Editing a minibinder against a Nitrospira DUF3574 protein

The target is a DUF3574 domain-containing protein from Nitrospira sp., possibly just one domain of it, and the binder was a 77-residue minibinder. Nothing was measured in a lab: all structures and effects on binding were computed.

Target: MLGPYPSMRHARLAFTLLMLLICIGCTSTPPTCLPGTHPIVLDSLYFGTTTPDGVVTEQEWQAFLTDTVGAEFPEGLTSWTGHGRWRNSGGSVAAETSYLLQLAHDGEEARERGLQRLIQTYKTRFHQKAVMRIRSQACRSF

Starting binder: MLELDDLENRRFLFLDRDGNVVARARYDKSEGVLSMYNYRNGQEIWIYHDDPDDVFDYLEQLAFYLGDDVEVYFDDS

The two are predicted to dock like this:
Amino acid sequence: MLGPYPSMRHARLAFTLLMLLICIGCTSTPPTCLPGTHPIVLDSLYFGTTTPDGVVTEQEWQAFLTDTVGAEFPEGLTSWTGHGRWRNSGGSVAAETSYLLQLAHDGEEARERGLQRLIQTYKTRFHQKAVMRIRSQACRSF
Amino acid sequence: MLELDDLENRRFLFLDRDGNVVARARYDKSEGVLSMYNYRNGQEIWIYHDDPDDVFDYLEQLAFYLGDDVEVYFDDS
């Protein structure tokens, strides 16, 4: 309940509207990195390894990292092997060995095109139906 | 269950129990990609998959990922 001072009520209403507009504007802006850090795009890619005739071997994975990923992202990459779980048609969960690739980059169109090329190359070379990609915004200190 | 030909270039909304839109998604048949934007944390997910028959299963997985009270709907707007 507002007090008996109508001018105070109008001032509080106007102040509240201004604060709402400021907050809405803040939520529409990208996150800002702390001083001494720099914004980057972090793409995490999940590759299945099961094929109709067998599996994508560690040797084949290393060749793909060298001849395709390294060509598109010469500055560096991080990769590791994990156990993936993928939900199939009808809700069942399949488990398989997965290769994971993490790429930090500037987010420019040339990097995006490189990501598209390496994804399509993997799917074609290894007869994979799907590749999952998760993008996050991050800050790096080096 | 959605019909297969209804999925071409369709858009989807993910709503929580209270009706809030928590994410949006789109399937682009020409590019073979299902993309999602998560409004809660700004995360983007792409599933590069050429077969539209499996897209509905991925939408259900994304809904489960977003929360146990989240359901997916066509975006008719």

The site centered on the target strand from V131 to R135, which paired with the binder's fourth strand through backbone hydrogen bonds. Target residues Q116, I119 and K123 lay on a nearby helix, and S89, K129 and A130 also met the binder. Each mutant was made from, and compared with, the best design so far, the incumbent.

The first mutant was H49Q + Y58F. H49 lay against target K129 and A130 and hydrogen-bonded to the K129 backbone, while Y58 grazed target W86 and A130. The predicted verdict was an equivalent binder. Q49 still leaned on K129 without the hydrogen bond, F58 settled against A130, and binder F64 reached target R87, so losses and gains may have cancelled.

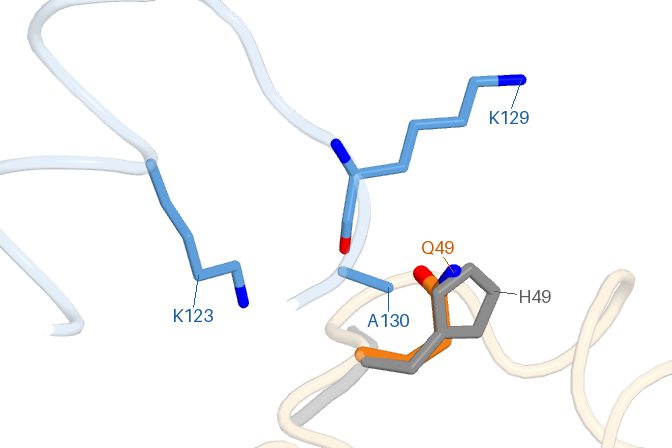
H49Q near target K123, K129 and A130, with the old side chain gray, the new one orange and target residues blue. These views use one predicted model apiece and draw its polar contacts as dashes; a bond that most other predictions lack is treated as absent in the text.

Y39->L changed a loop residue with no lasting target contact. It seemed not to matter for predicted binding. The binder moved, but leucine found no partner either, which probably explains the indifference.

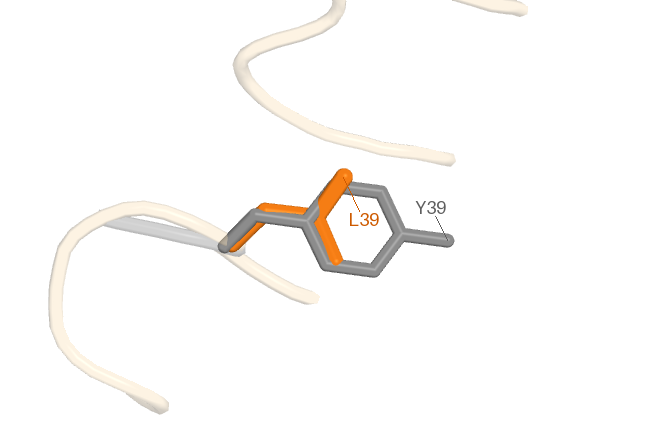
Y39L, with the old binder overlaid on the new pose and no target residue near enough to draw.

In I47L + D57T, I47 had skimmed target V131 and M132, and D57 had hydrogen-bonded to target S89. The computed effect was a reduction in binding, and the start remained the incumbent. L47 pressed against M132, and binder E44 and D50 gained bonds, but the D57 hydrogen bond and the one from binder H49 to target K129 disappeared. Those losses may have dominated, though neither edit was tested alone.

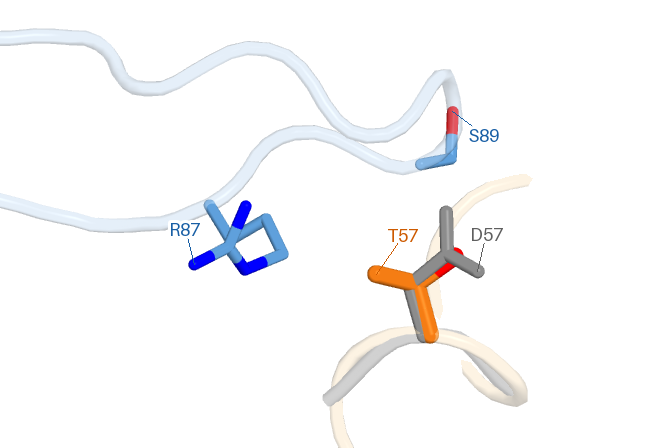
D57T near target R87 and S89, with the old binder overlaid on the new pose.

D54->E lengthened a helix residue that hydrogen-bonded to target S89. The result was modelled as an equivalent binder. E54 formed a salt bridge with target K129 instead, while binder H49 lost its bond to that residue's backbone, apparently an even trade.

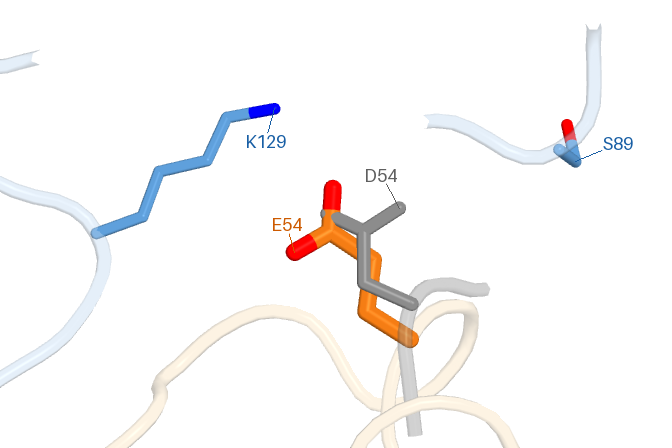
D54E with target S89 and K129.

Q61->E put a charge on a helix residue that brushed target R87. It appeared to make no difference to predicted binding. The glutamate never held on to the arginine, a reminder that a nearby opposite charge does not guarantee a salt bridge.

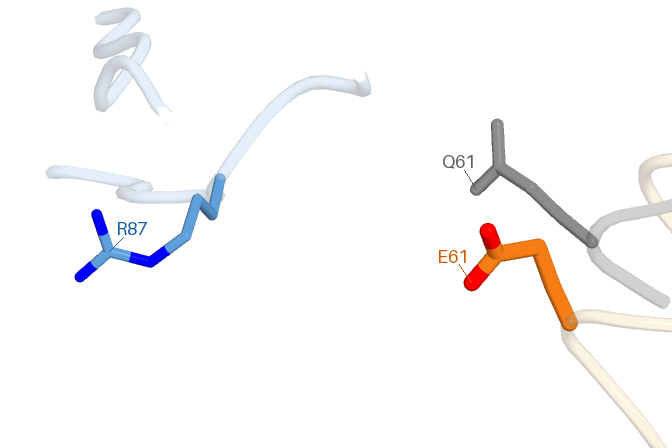
Q61E with target R87.

Next came W46F + F64Y. W46 rested on target R133 and R135 and shared backbone hydrogen bonding with R133, while F64 had no regular partner. The predicted effect was a large improvement, and this mutant became the incumbent. F46 preserved the tryptophan's contacts, Y64 grazed target R87, and binder E44 gained a salt bridge to R135, although binder Y48 let go of target Q116. The smaller ring may have let E44 and R135 meet, but the credit cannot be split between the edits.

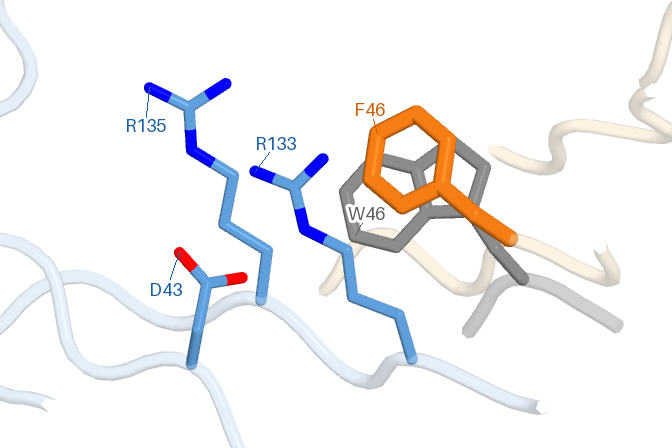
W46F with target D43, R133 and R135.

G42Q + Y48I paired a glycine that had no target contact with a tyrosine that had many. Y48 lay against target I119 and R133, hydrogen-bonded to R133, and used its backbone to bond with K123 and V131. The predicted verdict was a badly impaired binder. I48 held only I119 and V131, and Q42 touched nothing. Losing the ring and hydroxyl beside R133 was a likely cause, though replacing glycine could also have strained the binder.

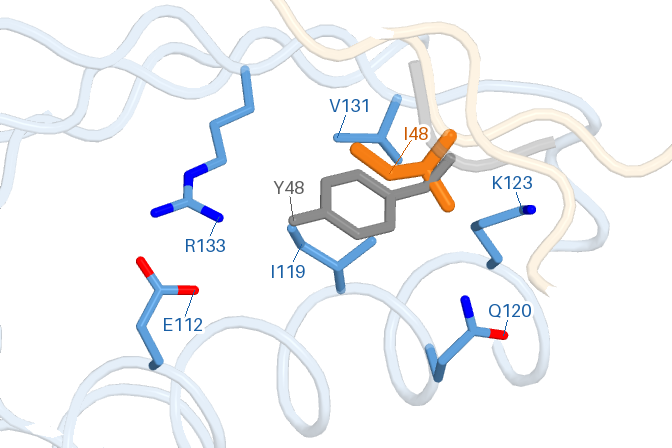
Y48I with target E112, I119, Q120, K123, V131 and R133.

E60->Y altered a helix position that did not engage the target. In the model it seemed irrelevant to binding. Tyrosine made no lasting contact either, so its extra surface presumably went unused.

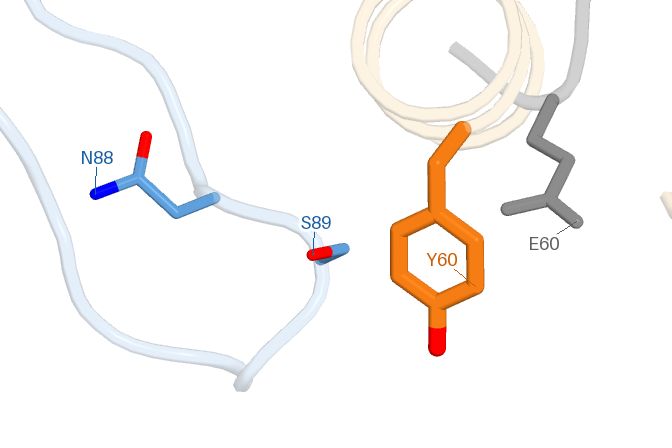
E60Y near target N88 and S89.

In E44A + I47N, E44 had met target R135 through its backbone, side-chain packing and a salt bridge, while I47 had lightly touched target V131 and M132. The computed effect was a large reduction in binding. A44 retained only the backbone bond, and N47 stayed in light contact. Binder H49 lost its hydrogen bond to target K129, though Y48 gained contacts with target Q116 and V131. Either stripping the side chain from beside R135 or putting a polar residue near hydrophobic ones could have been responsible.

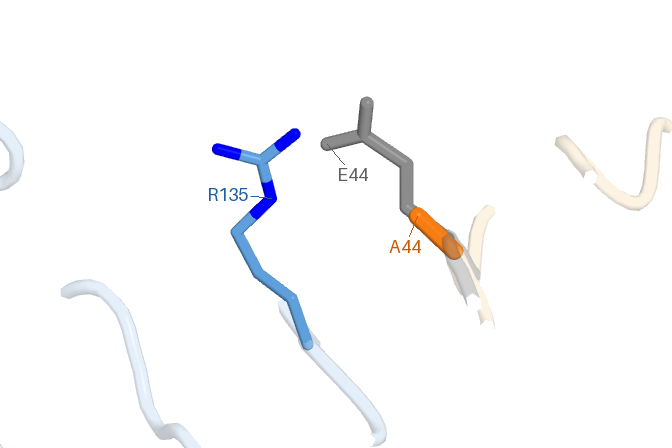
E44A with target R135.

H49->D replaced the histidine that sat against target K129 and A130 and bonded to the K129 backbone. The predicted verdict was an improved binder, and it took over as the incumbent, carrying W46F + F64Y along. D49 stayed against both residues and formed a salt bridge with K129. As the binder resettled, its D51 and D54 bridged to that lysine too. An acidic cluster around a flexible positive side chain plausibly explains the gain.

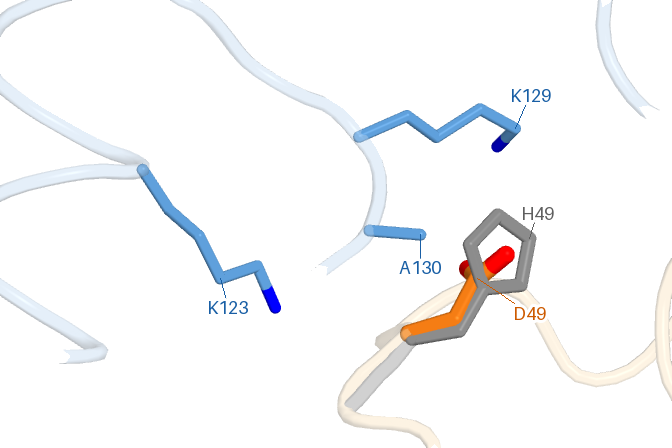
H49D near target K123, K129 and A130, with the old binder overlaid on the new pose.

Y65->L changed a helix residue that just reached target I24. It looked unimportant for predicted binding. Leucine lost the contact, which had probably been too faint to contribute much.

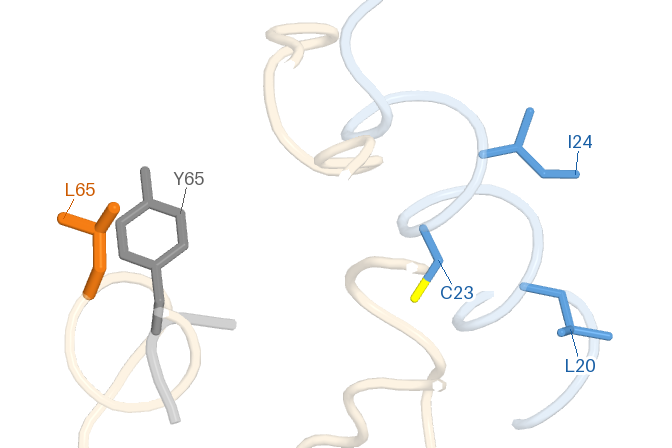
Y65L near target L20, C23 and I24.

E44Q + D54E changed the residues salt-bridged to target R135 and K129, respectively. The modelled effect on binding was neutral. Both bridges went, but Q44 still lay along R135 and hydrogen-bonded to it, E54 leaned on K129, and binder Y48 added contact with target V131. This suggested that a long polar side chain could serve at position 44 without a charge.

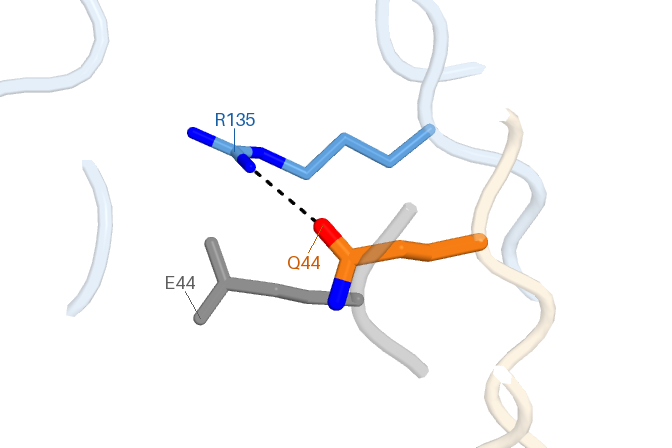
E44Q with target R135.

D54->M removed the acid from that same bridge to target K129. The computed verdict was an equivalent binder. Methionine lay against the lysine instead, and with binder D49 and D51 still supplying charge, the acid at 54 was apparently dispensable.

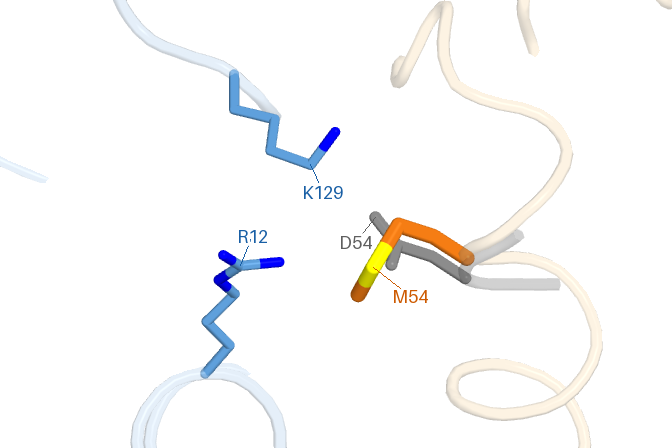
D54M with target R12 and K129.

In D49T + D54E, both original aspartates had bridged to target K129, and D49 had also rested against A130. The pair seemed to hurt predicted binding. T49 only skimmed target K123, K129 and A130, and E54 hardly reached K129, although binder D57 now met target S89. Since D54E had been tolerated before, losing D49 was the likelier cause.

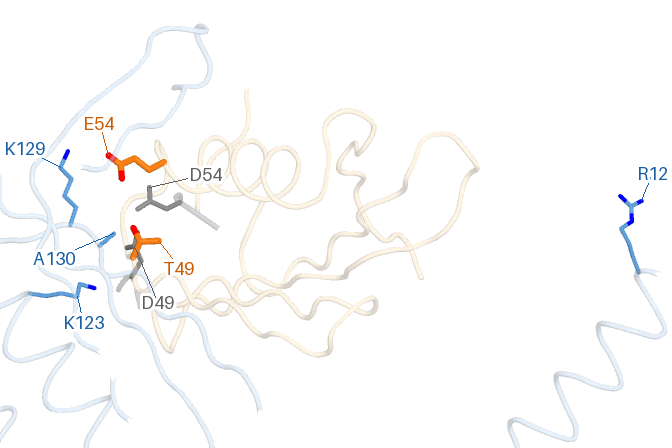
D49T and D54E with target R12, K123, K129 and A130.

Y48->Q replaced the tyrosine lying against target I119 and R133 and hydrogen-bonded to R133. The predicted effect was a large reduction in binding. Q48 kept the backbone bonds and touched target Q116 and I119, but it lost R133, and binder E44 lost its side-chain hold on target R135. This single edit showed the position's importance, and suggested that polarity could not substitute for a ring able to lie along an arginine.

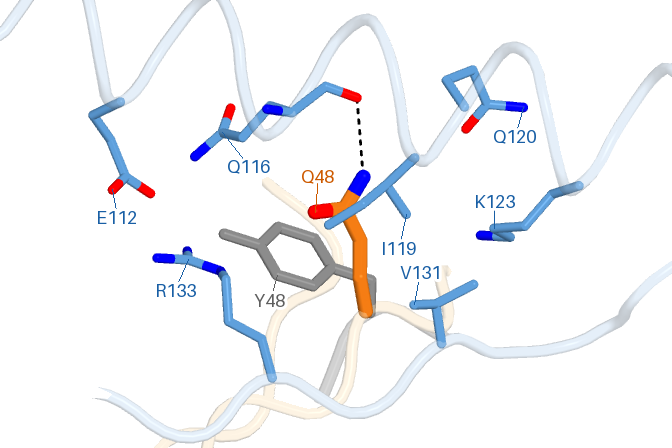
Y48Q with target E112, Q116, I119, Q120, K123, V131 and R133.

N41Q + Y48L changed a loop residue that brushed target T29, along with the same tyrosine between target I119 and R133. The modelled verdict was a severely impaired binder. Q41 lost its light contact. L48 kept I119 and the backbone bonds but not R133, and binder D50 lost its salt bridge to target K123. Every replacement for Y48 had given up R133, making that the likeliest shared cause.

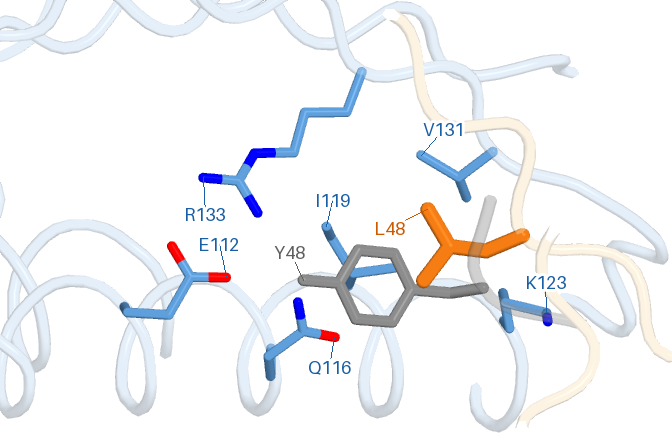
Y48L with target E112, Q116, I119, K123, V131 and R133.

The best design overall was therefore W46F + H49D + F64Y. It was predicted to bind far better than the start, with a confidently modelled interface.

Final binder: MLELDDLENRRFLFLDRDGNVVARARYDKSEGVLSMYNYRNGQEIFIYDDDPDDVFDYLEQLAYYLGDDVEVYFDDS

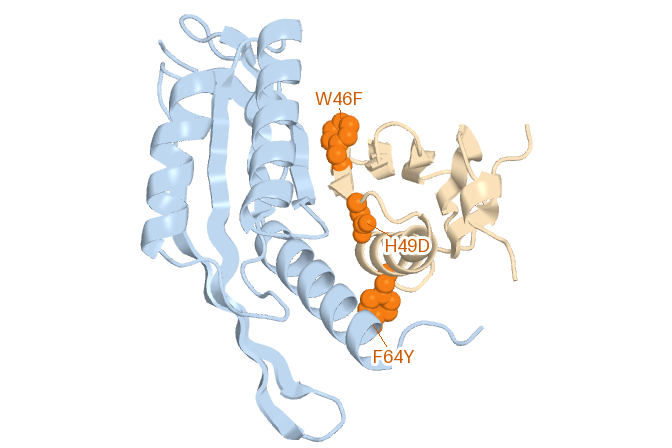
The final complex, with the target pale blue, the binder pale orange and side chains that differ from the start as orange spheres.

For this target, the predictions favor a binder strand paired with target V131, R133 and R135, with binder Q43 and I45 covering target I134 and I45 also reaching M132. They favor tyrosine at binder position 48, against target I119 and R133, and an aromatic ring at 46 beside R133 and R135, where phenylalanine did best in company with Y64. Position 44 appears to suit a long polar side chain, glutamate or glutamine, that can bond to R135. The target's lysines call for acids, especially binder D49 with D51 at K129, plus D50 at K123.

The predictions argue against swapping Y48 for an aliphatic or amide side chain. Alanine at 44, threonine at 49 and changes at 47 also look risky, though they appeared only in paired edits. Position 54 was tolerant, and the edits tried at the peripheral positions 39, 60, 61 and 65 made little computed difference.